Side-chain replacements in a nanobody designed against a barstar domain protein

The target is a barstar (barnase inhibitor) domain-containing protein from a Flavobacteriales bacterium. Its site consists of one face of a helix, the neighbouring strands and loops, and the end of the chain, and it presents both hydrophobic and charged side chains.

The target sequence, which may be one domain of the protein, is: MDSITVMLDGTDVPNLRLFFKEIVKELQFPRYTNNIQTFEEQINDLSWLNGDKVRISISNAKNFLIEEDQQIRKTILGILLAAMENDQASSPILVIVSKD

The starting nanobody sequence is: QVQLVESGGGLVQPGGRLRLSCAASGFTGKIKLMQWYRQSPGTERELVAAITMKRGKTDYGDSVKGRFTISRDNAKTTVYLEMNSLKPEDTATYYCSALLASGAYWGRGTQVTVSS

A model of the two together, with the target as the first chain:
């Protein structure tokens, strides 16, 4: 089993557009992703990754999505956290938040 | 008042064992993930172990896999790190973290020193 690590420096992803751009690129999302619903569908699928384990590492968490409304930040984190617990996903996800 | 309290650190000989605990209290939201990470002076933070609170899925840093075991006690909202076959390279401050939909929280850390 291989692993894929997505490194999200919060200072580099202060809004949804940049977050989607990075996550789509690193996880090779097959569908165009510019909204939360399409992101949620794909992060819970991951069938194109052939069972590889996915680690999403968030650093500088204070700045992560800082330009977005607080509810949007909670929604994105909630989606990631739910994906970690999803037994139906083809590739397991773990979200790691670094101190800083 | 939200609190994460690490304990169990100390001085131990190479090859020794140590058990860290992290007790969470005062959280109004549901904790989804707890993790241990470590940092030595002059180095970057390193994931040690993580566990999801609902289903207990675990992950480990490559340098500790096979030697360390993370576990949880949901009744006490506490996670543990069992550290076996300790090496001088394991010397670091060990930090506990809790992740909720509202954000991440960190403890103050506990020192582990592995020295002959």
């Amino acid at each position: 089993m291989d692993s894929i690590t997505v490194m999200l420096d919060g200072t580099d992803v202060p809004n949804l557009r940049l977050f989607f751009k990075e996550i789509v690129k690193e996880l090779q999302f097959p569908r165009y992703t510019n909204n939360i619903q399409t992101f949620e569908e794909q992060i819970n699928d991951l069938s194109w990754l052939n069972g590889d384990k996915v680690r999403i590492s968030i650093s500088n968490a204070k700045n992560f999505l800082i330009e977005e409304d607080q509810q949007i930040r909670k929604t994105i984190l909630g989606i990631l956290l739910a994906a970690m617990e999803n037994d139906q996903a083809s590739s397991p996800i773990l979200v790691i938040v670094s101190k800083d | 008042q939200v609190q994460l309290v690490e304990s169990g650190g100390g001085l131990v000989q190479p090859g020794g064992r140590l058990r860290l605990s992290c007790a969470a209290s005062g959280f109004t939201g549901k904790i989804k993930l707890m993790q241990w990470y470590r940092q030595s002076p002059g180095t970057e933070r390193e994931l040690v172990a993580a566990i999801t609170m609902k289903r207990g899925k675990t992950d480990y840093g490559d340098s500790v896999k096979g030697r360390f075991t993370i576990s949880r006690d949901n009744a006490k909202t506490t996670v543990y790190l069992e550290m076996n076959s300790l090496k001088p390279e394991d010397t670091a401050t060990y930090y506990c973290s809790a992740l909720l939909a509202s954000g991440a929280y960190w403890g103050r850390g506990t020192q582990v020193t592995v020295s002959s």

Residues are numbered sequentially along each chain, not by an antibody scheme. All structures and changes in binding are computed, and none is measured. Each mutant carries replacements in the binder and is compared with the design it is made from, the running best.

At the start, the binder's three complementarity-determining regions (CDRs) divide the site between them. CDR1 lies against target Leu81, Met84 and Ile96, CDR2 reaches several charged residues, and CDR3 covers target Leu81, Val95 and Val97. The framework meets the end of the target chain.

The Lys32Arg replacement in CDR1 seems to do nothing to predicted binding. Both side chains rest against target Leu81, as suits two residues with a long aliphatic stem and a positive tip. Binder Arg45 also comes near the like charge of target Lys99. The starting design remains the running best.

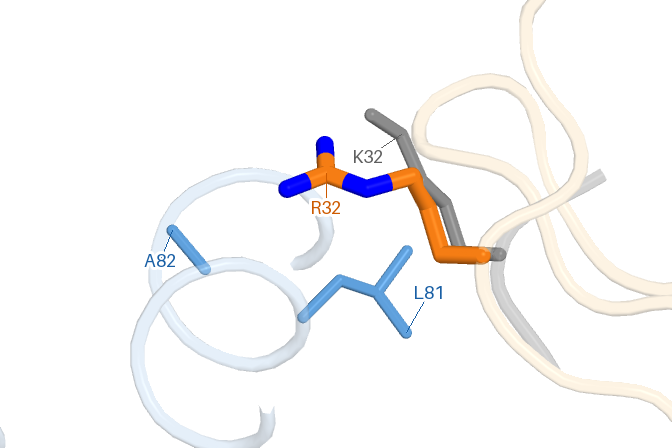
Lys32Arg beside target Leu81 and Ala82, with the old side chain in gray, the new one in orange and target residues in blue. Dashes in these pictures mark polar contacts in a single prediction; the text counts only contacts that most of the models share.

Relative to the running best, Asp59Asn in CDR2 is predicted to bind worse. The aspartate forms salt bridges with target Lys53 and Arg55 and lies against target Leu94, whereas the mutant cannot be placed reliably on the target. Asparagine keeps nearly the same shape, so the missing negative charge is the likely cause.

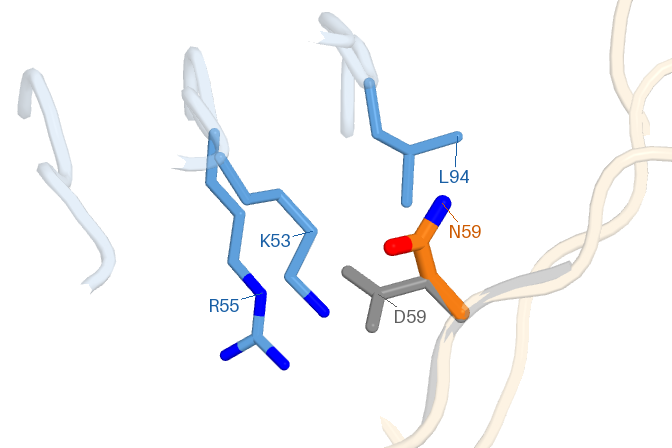
Asp59Asn laid onto the earlier design's pose, with target Lys53, Arg55 and Leu94.

Predicted affinity for the mutant combining Lys54Ser, Leu99Arg and Ser102Asp goes down sharply. Beforehand, the backbone of binder Lys54 hydrogen bonds to target Glu85, binder Leu99 sits among target Leu81, Val95 and Val97, and binder Ser102 grazes target Lys74. No dependable complex emerges afterwards. A charge forced into the hydrophobic patch around Leu99 is a plausible cause, although the three effects cannot be separated.

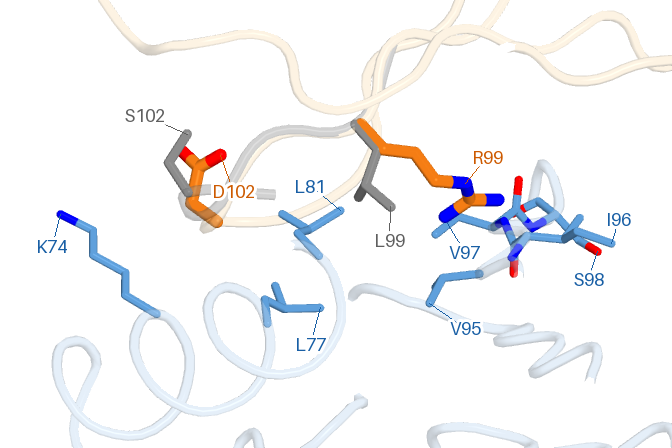
Leu99Arg and Ser102Asp laid onto the earlier design's pose, near target Lys74, Leu81, Val95 and Val97.

Modelled binding deteriorates after Gln35Met in CDR1. The glutamine lies against target Ile96, which might seem a good partner for methionine, yet the mutant's position on the target is uncertain. The polar amide may matter, but the starting contact does not explain the loss.

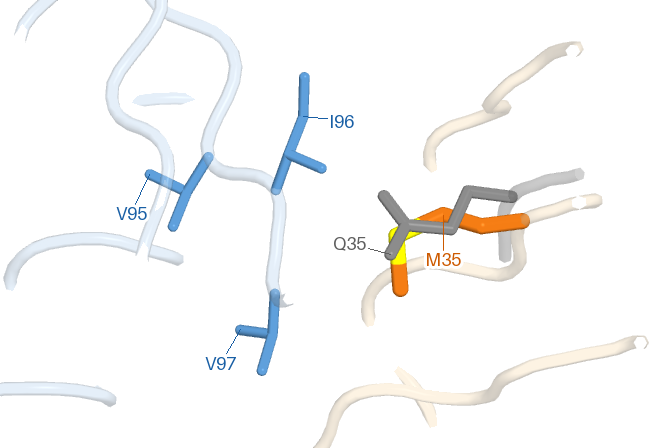
Gln35Met with target Val95, Ile96 and Val97.

The prediction for Lys32Arg, Ala101Pro and Ser102Asp together places the mutant above the running best. In CDR3, Ala101 only skims the target helix, while proline settles against target Lys74, Gly78 and Leu81. Its ring adds nonpolar surface and may also steady the loop. Binder positions 32 and 102 keep their earlier contacts, while binder Lys57 loses a salt bridge to target Asp87 and binder Trp106 loses its packing against target Val97. Proline makes the clearest new contacts, but this mutant alone cannot assign the credit. All three replacements are carried forward.

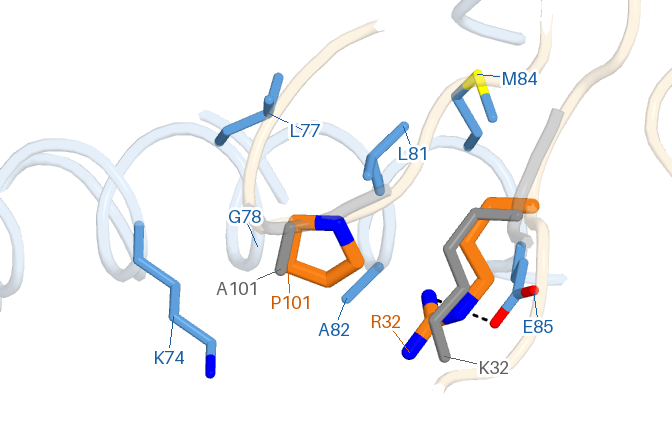
Ala101Pro and Lys32Arg with target Lys74, Gly78, Leu81 and Glu85.

The Asp59Asn replacement, made in this new background, seems to hurt predicted binding badly. The aspartate again pairs with target Lys53 and Arg55, and without it the binder again finds no convincing placement. A loss in two backgrounds strengthens the inference that this basic patch needs an acidic partner.

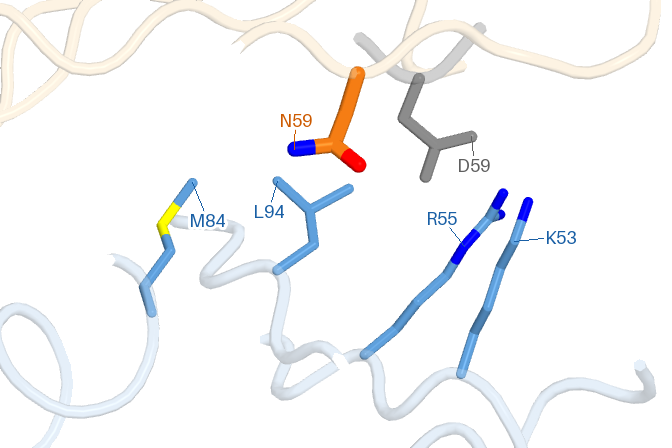
Asp59Asn with target Lys53, Arg55, Met84 and Leu94.

Relative to the running best, the mutant with Leu33Ala, Gln35Met and Leu99Met is expected to bind far worse. In the running best, binder Leu33 covers target Met84 and Leu94, binder Gln35 now hydrogen bonds to the backbone of target Val97, and binder Leu99 occupies its hydrophobic patch. The mutant has no trustworthy geometry. Alanine removes nonpolar bulk, Met35 lacks the amide, and Met99 exchanges a branched side chain for a more flexible one, so each could contribute.

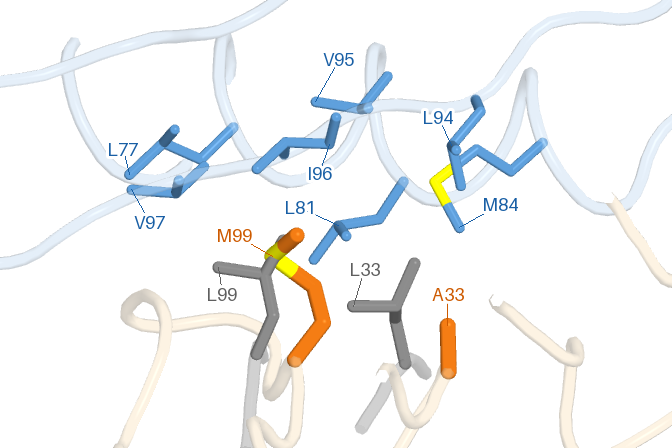
Leu99Met and Leu33Ala with target Leu81, Met84, Leu94, Val95 and Val97.

Predicted affinity falls steeply with Leu33Gly, Thr52Leu and Leu100Trp. Binder Leu33 and Thr52 both lean on target Met84, while binder Leu100 only brushes target Leu77 and Leu81. The new contacts cannot be established. Stripping the side chain from position 33 probably leaves a gap, though the two larger residues may also be hard to accommodate.

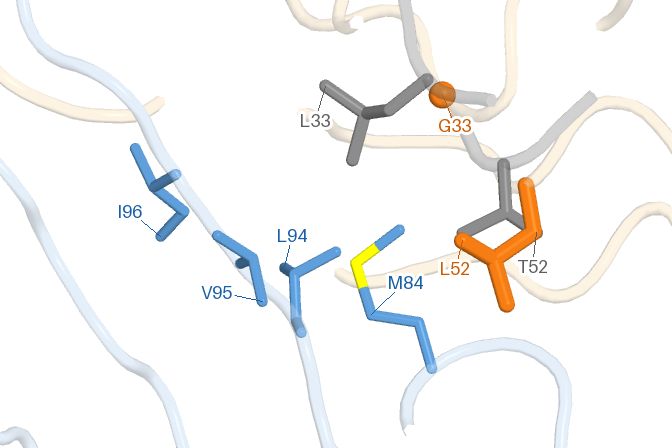
Thr52Leu and Leu33Gly with target Met84, Leu94, Val95 and Ile96.

Computed binding deteriorates greatly after Pro101Gly. The ring that meets target Lys74, Gly78 and Leu81 is gone, and the binder no longer docks in a well-defined way. Glycine offers no side chain and frees the backbone, so both packing and loop shape may suffer.

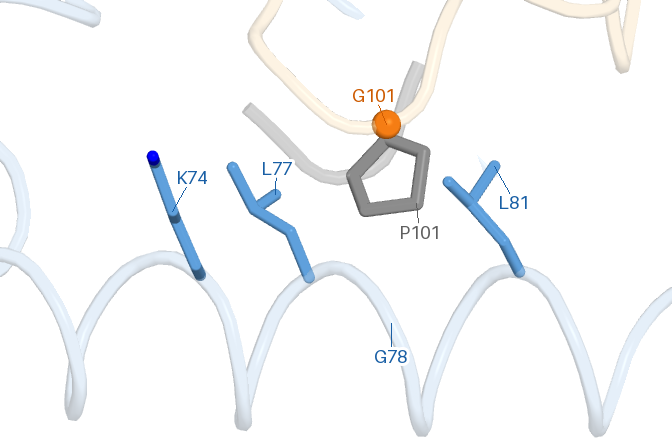
Pro101Gly with target Lys74, Leu77, Gly78 and Leu81.

Modelling of Lys57Arg, Asp102Tyr and Gly103Tyr places the mutant far below the running best. Binder Lys57 donates a hydrogen bond to the backbone of target Met84, while binder Asp102 and Gly103 make only marginal contact with target Lys74 and Leu77, respectively. Two aromatic rings may crowd or reshape CDR3, but without a reliable structure for the mutant the cause stays open.

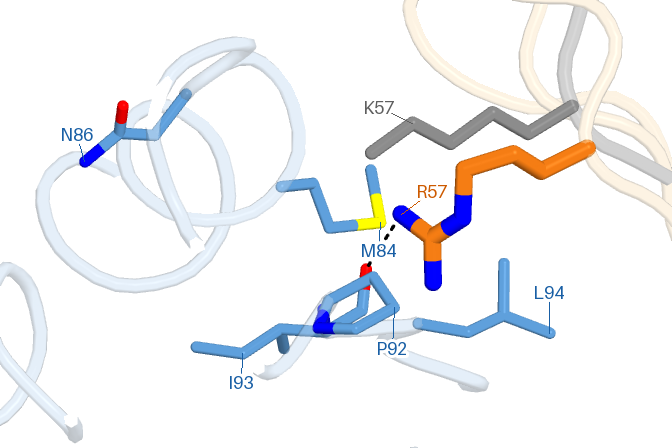
Lys57Arg with target Met84, Asn86, Pro92 and Leu94.

The combination of Lys57Asn, Leu99Phe and Leu100Ser seems to hurt severely in the prediction. It alters both the binder's hydrogen bond donor to target Met84 and the leucine that fits against target Leu81, Val95 and Val97, and it yields no credible bound arrangement. Phenylalanine is hydrophobic but may be the wrong size and shape for that patch. The other two replacements could share the blame.

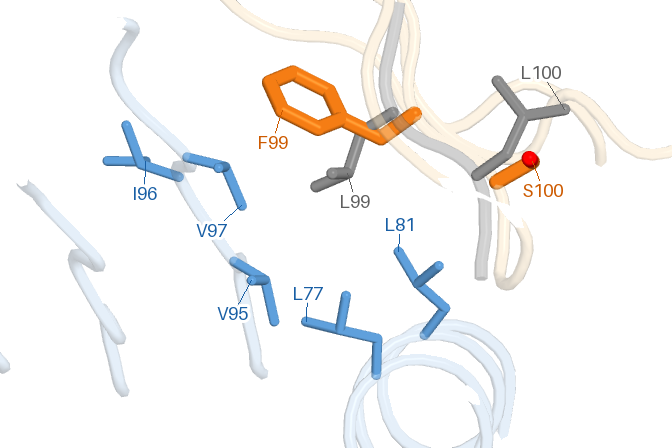
Leu99Phe and Leu100Ser with target Leu77, Leu81, Val95 and Val97.

Relative to the running best, the mutant with Arg32Lys, Thr52Leu and Lys54Arg is predicted to bind worse. Binder Lys32 still meets target Leu81, binder Leu52 still meets target Met84, and binder Arg54 gains a salt bridge to target Glu85. The framework also gains contacts with target Ile96 and Arg55. However, binder Gln35 and Lys57 lose their hydrogen bonds to the target backbone, which suggests a shift in the interface that costs more than the new contacts return.

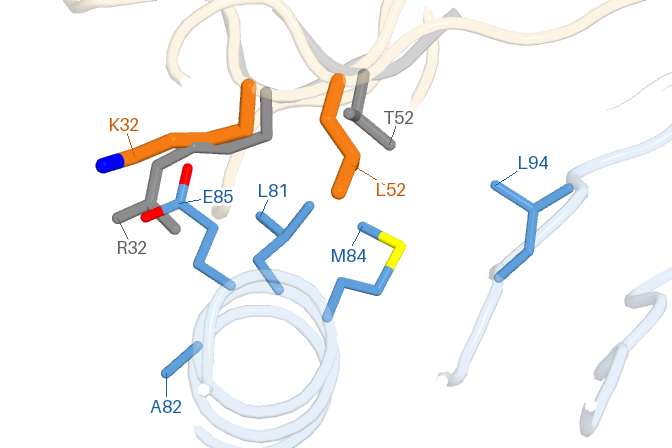
Arg32Lys and Thr52Leu with target Leu81, Met84, Glu85 and Leu94.

Predicted affinity for the Pro101Ala mutant goes down. Alanine keeps the packing against target Lys74 but not that against target Gly78 and Leu81. Because binder Arg32 and Asp102 stay in place, this reversal isolates the proline and supports its part in the earlier gain. The loss is milder than with glycine, perhaps because a methyl group preserves some contact and some backbone restraint.

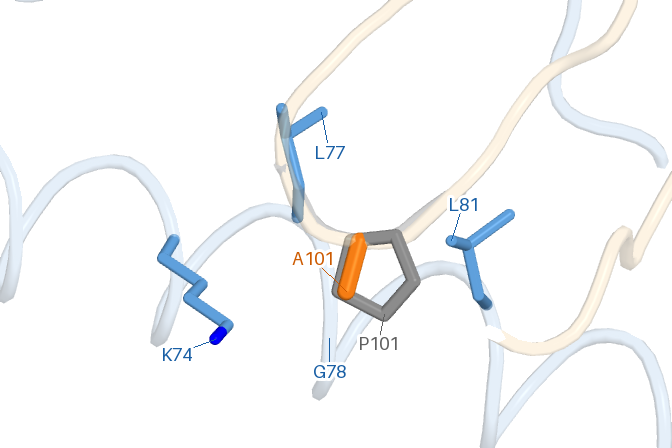
Pro101Ala with target Lys74, Leu77, Gly78 and Leu81.

Modelled binding deteriorates after Arg32Lys, Leu100Asp and Pro101Ala. Binder Lys32 stays on target Leu81, and binder Asp100 remains as peripheral as the leucine it replaces. Binder Ala101 again packs only against target Lys74, which now also forms a salt bridge with binder Asp102. That pairing apparently fails to offset the combined cost of the replacements.

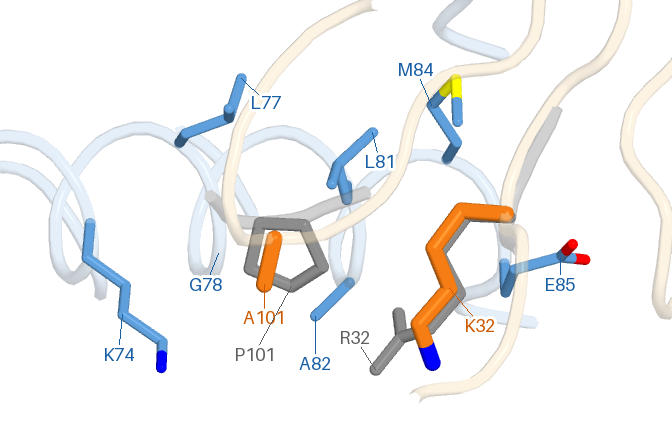
Pro101Ala and Arg32Lys with target Lys74, Gly78, Leu81 and Glu85.

The calculation for Pro101Phe places it far below the running best. Proline's close fit to the target helix gives way to a poorly determined complex. Target Gly78 has no side chain and permits a near approach, for which a phenyl ring is probably too large. Taken with glycine and alanine, this suggests that the position favors a compact, rigid residue.

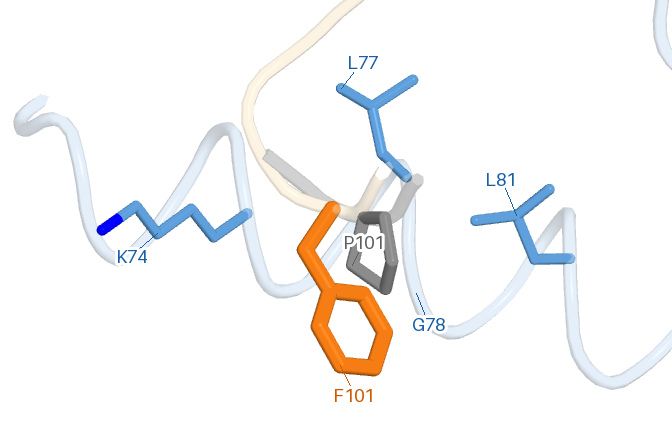
Pro101Phe with target Lys74, Leu77, Gly78 and Leu81.

The Arg32Val replacement seems to hurt computed binding. Valine keeps the contact with target Leu81 and also touches target Glu85, but it offers that acid no complementary charge. Binder Pro101 meanwhile loses its packing against target Gly78, so the effect may extend to CDR3.

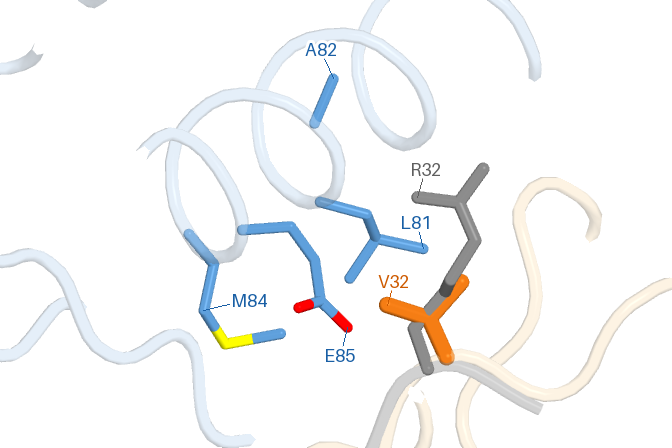
Arg32Val with target Leu81, Ala82, Met84 and Glu85.

Relative to the running best, Arg32Ile is expected to bind far worse. Arginine lies along target Leu81, whereas the isoleucine mutant cannot be positioned with any certainty. Since lysine and arginine perform alike and both beta-branched residues do worse, position 32 appears to prefer a long, flexible, positive side chain. The contacts do not explain why isoleucine costs more than valine.

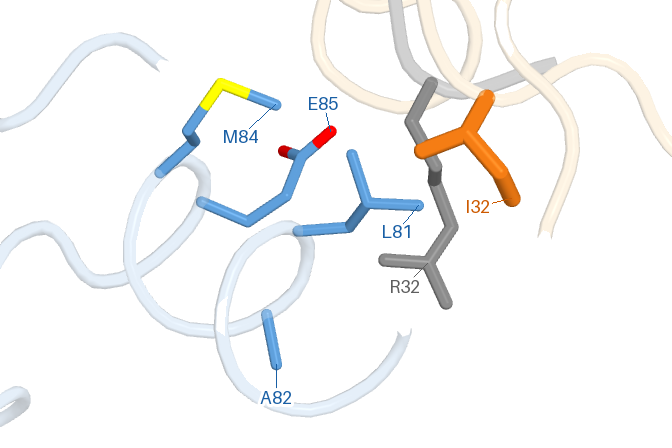
Arg32Ile with target Leu81, Ala82, Met84 and Glu85.

Predicted affinity for the Lys30Arg mutant goes up. The lysine, in CDR1, has no persistent contact with the target, while arginine forms a salt bridge with target Glu85. The charge is unchanged, so the gain probably comes from the longer reach and broader hydrogen bonding of the guanidinium group. Binder Lys57 loses its hydrogen bond to the backbone of target Met84, but the mutant still becomes the running best.

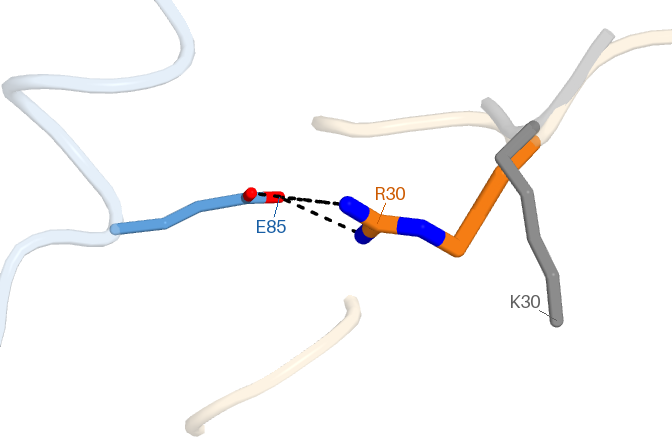
Lys30Arg with target Glu85.

Computed binding deteriorates sharply after Thr52Asn, Thr58Ala and Gly103Val. Binder position 52 trades packing against target Met84 for a hydrogen bond to its backbone, and binder positions 58 and 103 lose their faint contacts with target Lys53 and Leu77. Elsewhere the binder gains packing against target Glu85, Leu94 and Ile96, but its Tyr37 and Pro101 no longer press on target Lys99 and Lys74, respectively. The binder may be seated less favorably, though no single replacement can be held responsible.

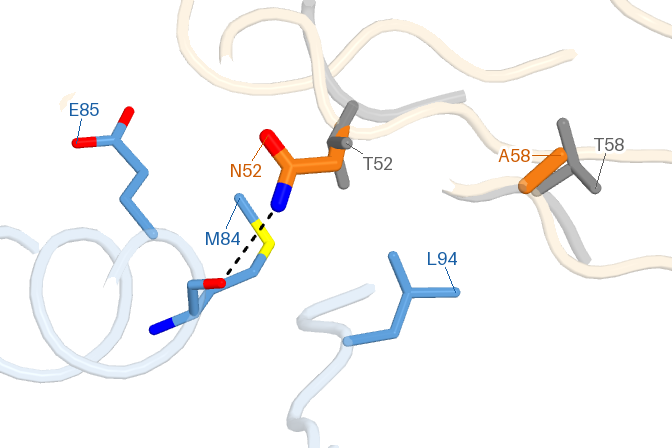
Thr52Asn and Thr58Ala with target Met84, Glu85 and Leu94.

The best design overall carries Lys30Arg, Lys32Arg, Ala101Pro and Ser102Asp. It is predicted to bind far better than the starting design, and its interface is modelled with moderate confidence.

Its sequence is: QVQLVESGGGLVQPGGRLRLSCAASGFTGRIRLMQWYRQSPGTERELVAAITMKRGKTDYGDSVKGRFTISRDNAKTTVYLEMNSLKPEDTATYYCSALLPDGAYWGRGTQVTVSS

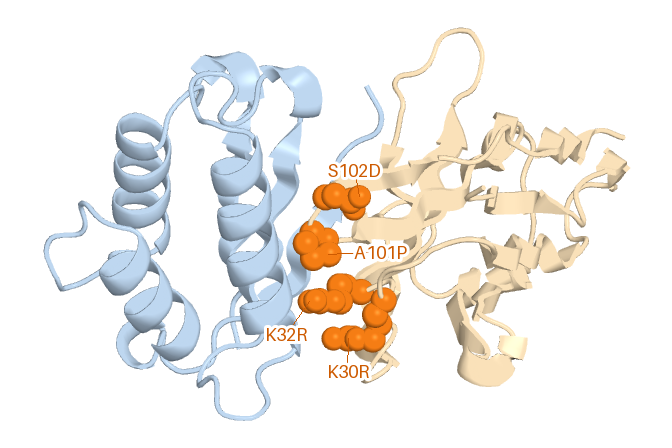
The whole final complex, with the target in pale blue, the binder in pale orange and the side chains that differ from the start as orange spheres.

Against this target, the predictions favor a closely fitted hydrophobic centre. Binder Leu99 covers target Leu81, Val95 and Val97, binder Leu33 covers target Met84 and Leu94, and binder Thr52 adds to the packing on that methionine. Every mutant that alters these positions fares worse, although each also carries other replacements. The evidence is more direct at binder position 101, where proline suits the target helix better than glycine, alanine or phenylalanine.

Around that centre, the predictions favor complementary charges and polar groups. Target Glu85 is best served by arginine at binder position 30 and a long basic residue at position 32, and in the final design both arginines form salt bridges with it. Binder Asp59 supplies the acid for target Arg55, and the binder's own Arg55 pairs with target Asp87. Binder Gln35 hydrogen bonds to the backbone of target Val97, while framework Tyr37, Arg45, Tyr95 and Trp106 hold the target's end from Ser98 to Asp100. Binder Asp102 is retained without any separate evidence of benefit.

The predictions disfavor neutralizing binder position 59, placing methionine at 35 or a beta-branched hydrophobic residue at 32, and giving up the proline at 101. Less certainly, they disfavor added bulk elsewhere in CDR3. They also suggest that a new salt bridge is not enough by itself, and that it is most likely to help when the central packing and the hydrogen bond from binder Gln35 are preserved.